# An antibody Fv against a MobA/VirD2-like nuclease domain

The target, a MobA/VirD2-like nuclease domain-containing protein from Enterobacterales, possibly one domain of it: MKGMQKIKRGKSFAGVAQYALKPGAHHKCDPVVIGGNMLGDSALELVAEFDRSKQLRPDVQKPIWHNSLRLPQGESLTNEQWKRIADDYMKRMGFGDTHLRCYVLHDDQAGQHIHIIVVV

The starting antibody Fv: VH: QVQLVQSGSEVKKPGASVTVSCKASGYTFTDGFMHWVRQAPGQGLEWIGWILPFNGVTNYGQKFEDRVSMTRETSISTAYMELRSLRSDDTAVYYCLTKVLLDGEIRFYWGQGTLVTVSS VL: DIQMTQSPSTLSASVGDRVTITCRASQTVNILVAWYQQKPGKAPNILIYKASNLGNGVPARFSGGGSGTEFTLTISGLQPDDFATYYCQQSNYDPSTFGQGTKVEIK

The site spans a stretch of strand and loop, from Cys29 to about Ser42, and a helical face from Leu44 to Leu56. At the start, VL lies along the strand, VH covers the helix, and both reach the loop around Leu39 and Asp41.

All structures and changes in binding described here come from computation, not experiment. Numbering is sequential along each chain, not an antibody scheme. Binder residues carry the label VH or VL, and unlabelled residues are the target's. Each design is compared with the baseline, the best design so far.

## The strand and the edges of the site

The first design combines VH N55D + VL L32I. VH Asn55 grazes Gln55, and VL Leu32 packs against Asp41. Predicted binding is essentially unchanged. The new aspartate hydrogen-bonds to Gln55 and the isoleucine still meets Asp41, but polar contacts lost elsewhere, including a salt bridge to Arg52, may offset the gain.

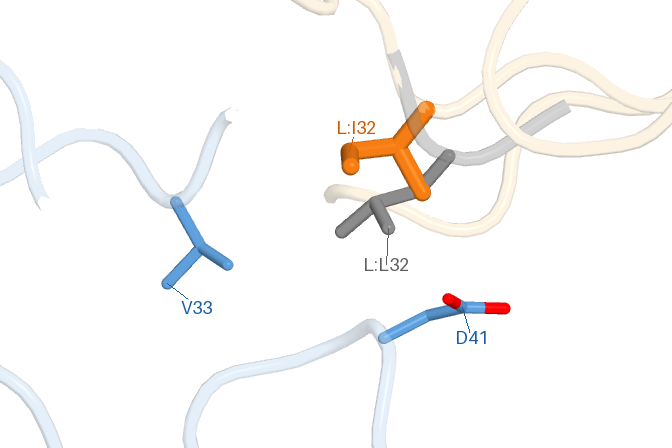
VL L32I near Val33 and Asp41, with the old side chain in gray, the new one in orange and target residues in blue. Only one of the repeated predictions is pictured each time, with dashes for its possible hydrogen bonds; the description keeps to bonds found in a majority of the models.

In VH G104Y + VL N30I, the glycine has no stable contact, while the asparagine lies against Val32 and Val33 and hydrogen-bonds to the Val33 backbone. Again, predicted binding stays about level. VH Tyr104 reaches Thr98, whereas VL Ile30 keeps only Val32, so one contact may simply replace another.

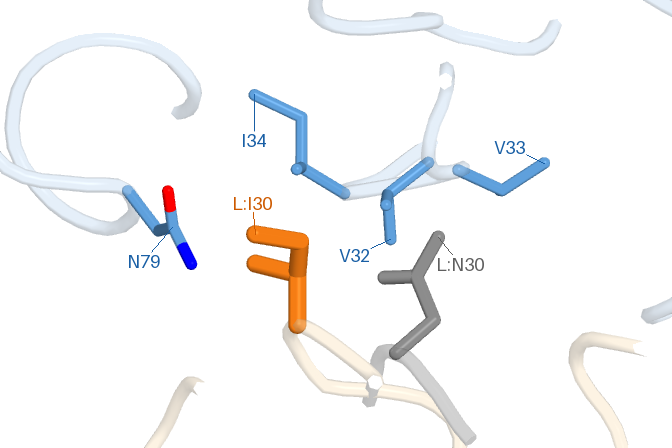
VL N30I beside Val32, Val33 and Ile34.

The next design is VH W50Y + VL N30F + VL K50L + VL S91Y. VH Trp50 covers Leu44, Glu45 and Ala48. VL Asn30 and VL Lys50 bond to the backbone at Val33 and Met38 respectively, and VL Ser91 bonds to Asp41 and Ser42. Predicted binding is sharply reduced, and the complex cannot be modelled with confidence. Replacing three polar side chains with greasy or bulky ones is a plausible cause, though no single swap can be blamed.

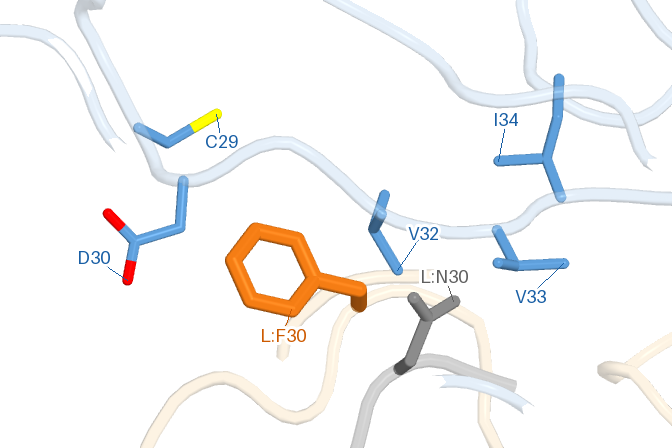
VL N30F with Cys29, Asp30, Val32, Val33 and Ile34.

## The central loop and adjoining helix

VH F54W + K99D + L101W + G104K alters two regions. VH Phe54 rests on Arg52, Gln55 and Leu56, VH Leu101 rests on Leu39, and VH Gly104 is free. VH Lys99 bonds to the Leu39 backbone and pairs with Asp41 and Glu45. The result is a large reduction in predicted binding, with no reliable pose. An aspartate facing two target carboxylates would probably be repelled, and the tryptophans may add crowding.

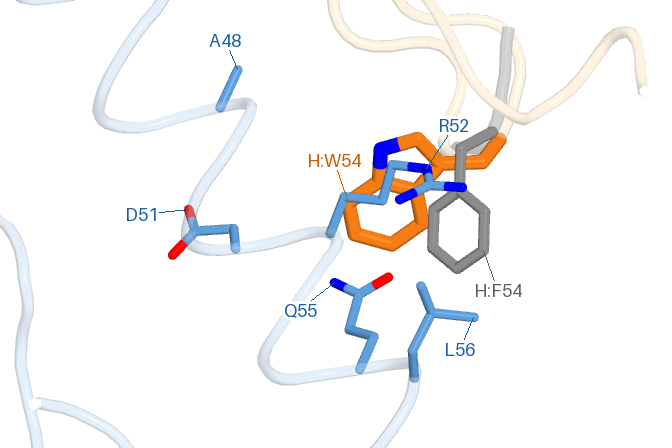
VH F54W, with the variant superimposed on the earlier pose, near Arg52, Gln55 and Leu56.

VL L32I + D94E changes the leucine against Asp41 and an aspartate that only brushes Ser42 and Leu44. It leaves predicted binding much as it was. The longer VL Glu94 packs against both and hydrogen-bonds to Ser42, but also approaches the like charge of Glu45, which may cancel the benefit. VL Ile32 retains the Asp41 contact.

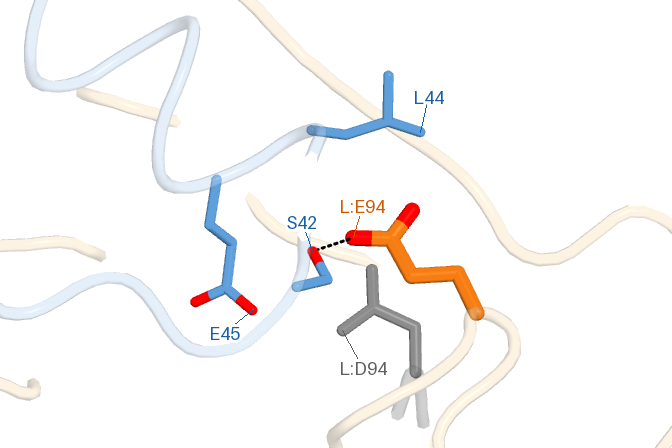
VL D94E near Ser42, Leu44 and Glu45.

VH L52F + L101R replaces two leucines, the first touching Ala48 and the second Leu39. Predicted binding is improved, and this design becomes the baseline. VH Phe52 spreads across Ala48, Glu49 and Arg52. VH Arg101 still touches Leu39, while adding packing on Asn37 and hydrogen bonds to the Asn37 and Met38 backbone. Both swaps may contribute, since a ring covers more helix and a guanidinium group can donate to several exposed carbonyls.

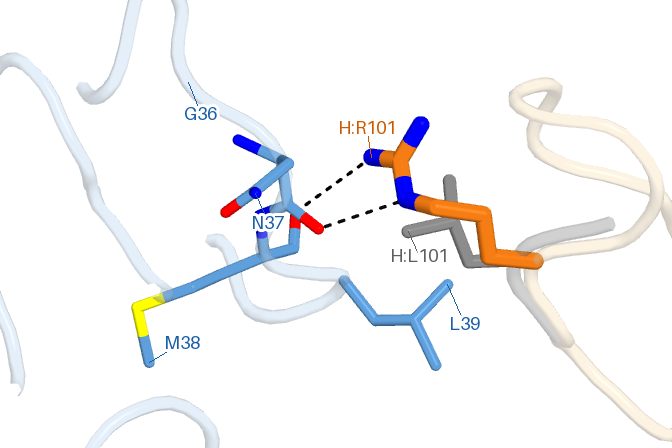
VH L101R, with the earlier binder superimposed on the new pose, beside Gly36, Asn37, Met38 and Leu39.

In VH N59Y + K99V, the asparagine barely reaches Leu44, and the lysine now engages Leu39 and Asp41. This pair reduces predicted binding. VH Tyr59 packs on Leu44 and VH Val99 on Leu39, but valine can form neither the salt bridge nor the hydrogen bond to the loop backbone. Added hydrophobic contact apparently does not repay that loss.

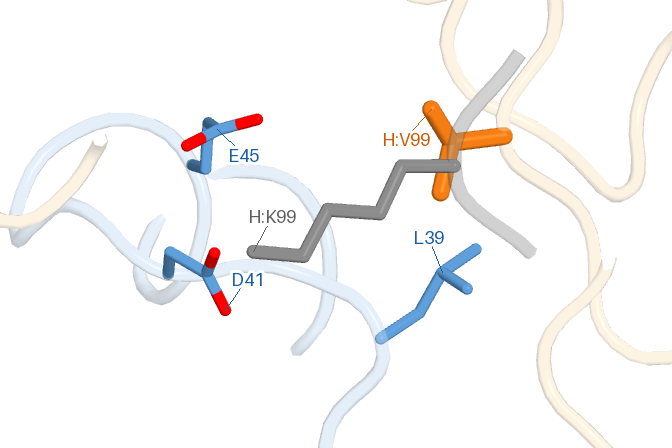
VH K99V facing Leu39, Asp41 and Glu45.

VH D31A + V57L + K99R + F108H changes the same lysine, an aspartate paired with Arg52, and two residues without steady target contacts. With improved predicted binding, all four swaps enter the baseline. VH Arg99 preserves the bonds to Leu39 and Asp41, while VH Leu57 and the neighbouring VH Asn59 now pack on Leu44. VH Ala31 gives up the salt bridge, and VH His108 stays out of contact. Better cover of Leu44 may explain the gain, but no swap is isolated.

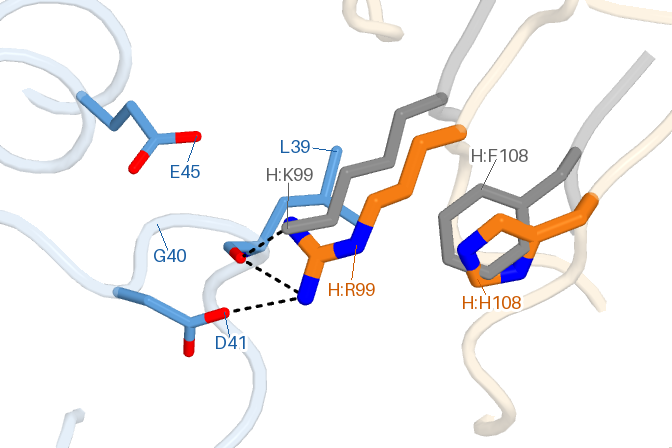
VH K99R + F108H, with Leu39, Gly40, Asp41 and Glu45.

VL N30L + K50R follows. In the current baseline, VL Asn30 touches Val32 and bonds to the Asp30 backbone, while VL Lys50 bonds to the Val33 backbone and pairs with Asp41. Here predicted binding is reduced. VL Leu30 packs on Cys29 and Val32, and VL Arg50 keeps the salt bridge but redirects its hydrogen bonds to the backbone from Met38 to Gly40. Losing both bonds along the strand side may matter, although the contacts give no clear explanation.

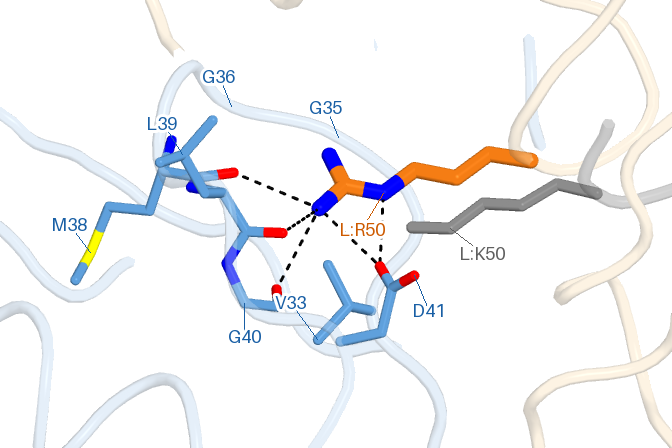
VL K50R near Val33, Met38, Leu39, Gly40 and Asp41.

## Between the loop and the helix

VH A31D + F33L + L57A + R99K restores two starting residues and shrinks two others. VH Ala31 skims Leu39 and Arg52, VH Phe33 spans Leu39, Glu45 and Glu49, VH Leu57 covers Leu44, and VH Arg99 holds Leu39 and Asp41. Predicted binding is reduced, and the pose shifts. The Arg52 salt bridge returns and VH Lys99 keeps the loop bonds, but VH Leu33 misses Glu49 and VH Ala57 leaves Leu44. Thinner packing is the likely cost.

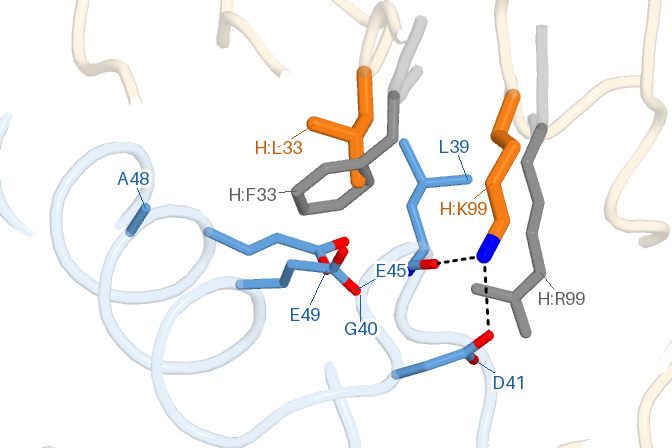
VH F33L + R99K, with Leu39, Asp41, Glu45, Ala48 and Glu49.

VH F33N + R101E changes that phenylalanine again, together with the arginine bonded to the Asn37 and Met38 backbone. A reduction in predicted binding follows. VH Asn33 hydrogen-bonds to Glu45 but loses the ring's packing, and VH Glu101 hardly contacts the loop. A carboxylate cannot donate to backbone carbonyls, so both swaps probably remove something useful.

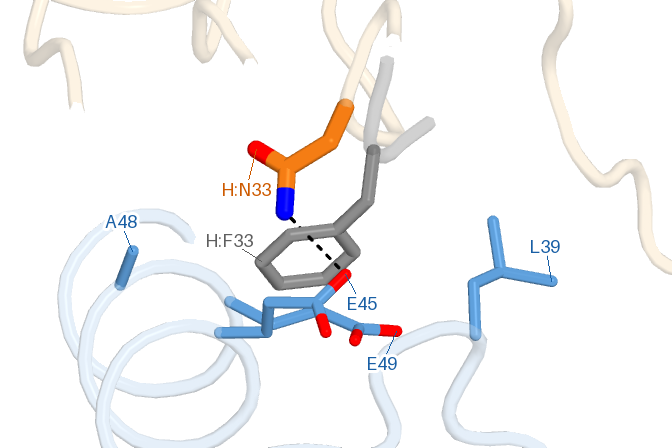
VH F33N near Leu39, Glu45, Ala48 and Glu49.

## The two ends of the site

In VL N92K + D94R, the asparagine lies just within reach of Asp30, and the aspartate has no lasting contact. The swaps improve predicted binding and are carried into the baseline. VL Lys92 packs against Asp30 and forms a salt bridge, the most evident source of the gain. VL Arg94 makes no steady contact, though a positive charge may suit this largely acidic site from a distance.

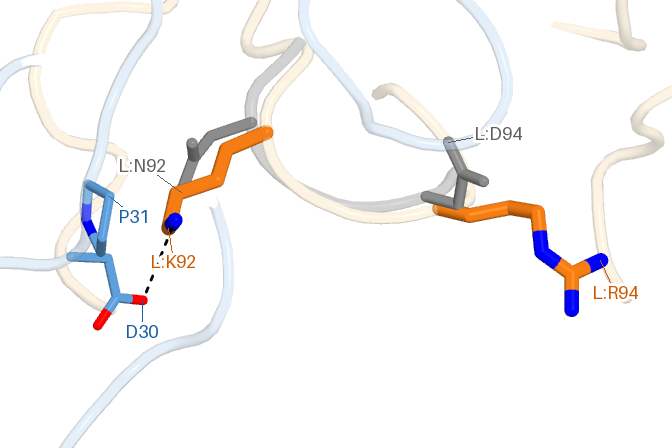
VL N92K + D94R, with Asp30 and Pro31.

VH T30S + VL N30H changes a threonine whose backbone bonds to Arg52 and the asparagine beside Asp30 and Val32. Predicted binding is reduced. VH Ser30 adds a hydrogen bond to Arg52, but VL His30 keeps only the Val32 contact, and VL Lys50 loses its bond to Val33. The larger ring may unsettle the fit along the strand.

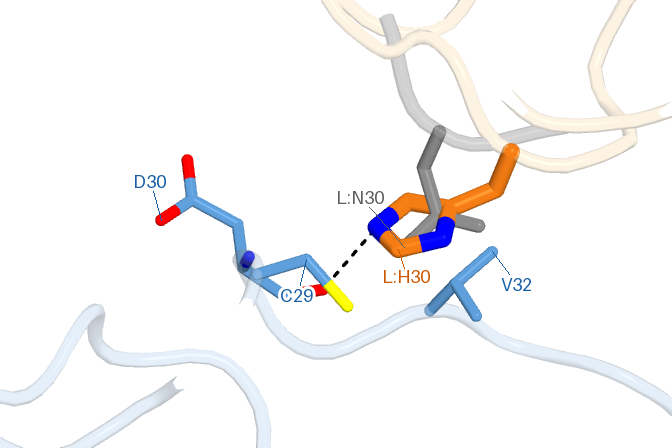
VL N30H beside Cys29, Asp30 and Val32.

VH F54Y + VL N30H pairs the same histidine with a swap of the ring over Arg52, Gln55 and Leu56. This design also shows reduced predicted binding. VH Tyr54 loses Leu56, and although VL His30 now keeps the Asp30 backbone bond, VL Lys92 loses its salt bridge. Both histidine designs also pull VL Ile31 away from Val32, suggesting that histidine disturbs its neighbours.

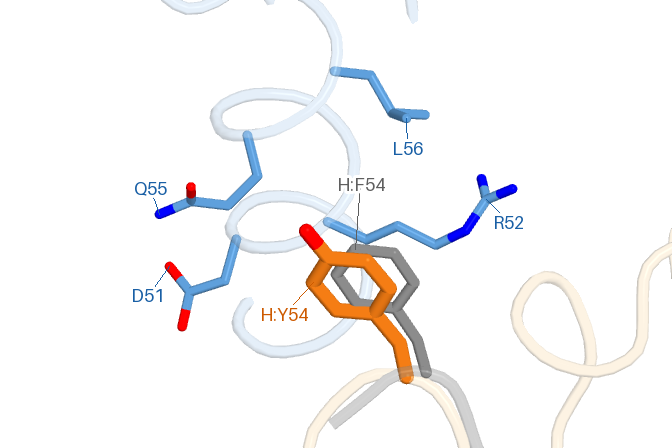
VH F54Y with Asp51, Arg52, Gln55 and Leu56.

VH F33P + L57A replaces the ring spanning Leu39, Glu45 and Glu49 and the leucine on Leu44. Predicted binding is greatly reduced. VH Pro33 touches only Glu45, and neither VH Ala57 nor VH Asn59 packs on Leu44. The same alanine appeared alongside VH Leu33 with a milder loss, so proline may be especially costly, perhaps by distorting its loop.

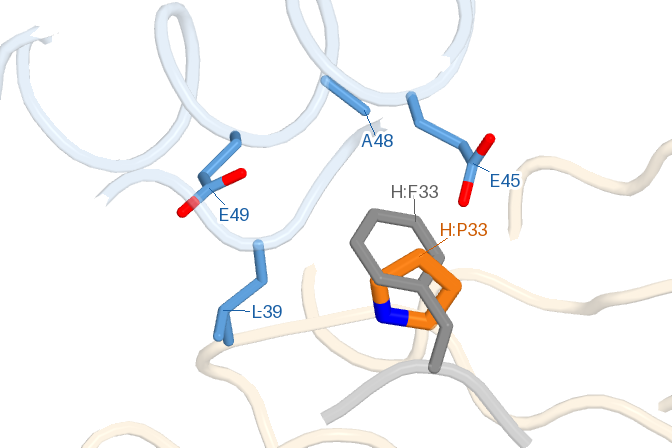
VH F33P near Leu39, Glu45, Ala48 and Glu49.

## What the target favors

The best design carries VH D31A + L52F + V57L + K99R + L101R + F108H and VL N92K + D94R. Its interface is modelled confidently, and its predicted binding is greatly improved over the start.

Its sequence: VH: QVQLVQSGSEVKKPGASVTVSCKASGYTFTAGFMHWVRQAPGQGLEWIGWIFPFNGLTNYGQKFEDRVSMTRETSISTAYMELRSLRSDDTAVYYCLTRVRLDGEIRHYWGQGTLVTVSS VL: DIQMTQSPSTLSASVGDRVTITCRASQTVNILVAWYQQKPGKAPNILIYKASNLGNGVPARFSGGGSGTEFTLTISGLQPDDFATYYCQQSKYRPSTFGQGTKVEIK

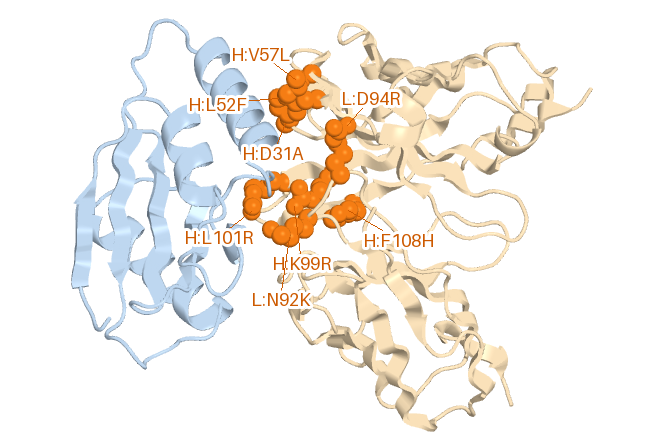
The final complex, with the target in pale blue, the binder in pale orange and side chains that differ from the start as orange spheres.

The predictions favor positively charged hydrogen-bond donors along the loops: arginine or lysine at VH 99 for Asp41 and the Leu39 backbone, arginine at VH 101 for the backbone from Gly36 to Met38, and lysine at VL 92 for Asp30. Along the strand, they favor keeping VL Asn30 and VL Lys50.

On the helix, they favor broad hydrophobic cover. VH Phe33 bridges Leu39 and the helical glutamates, VH Trp50 and VH Leu57 cover Leu44, and VH Phe52 and VH Phe54 extend the contact from Ala48 to Leu56.

Because swaps were always combined, the cautions are inferences too. The predictions argue against acidic residues at VH 99 or 101, valine at VH 99, smaller side chains at VH 33 or 57, and rings at VL 30. Added contacts at the rim offer little when the central packing or the bonds to the loop are lost.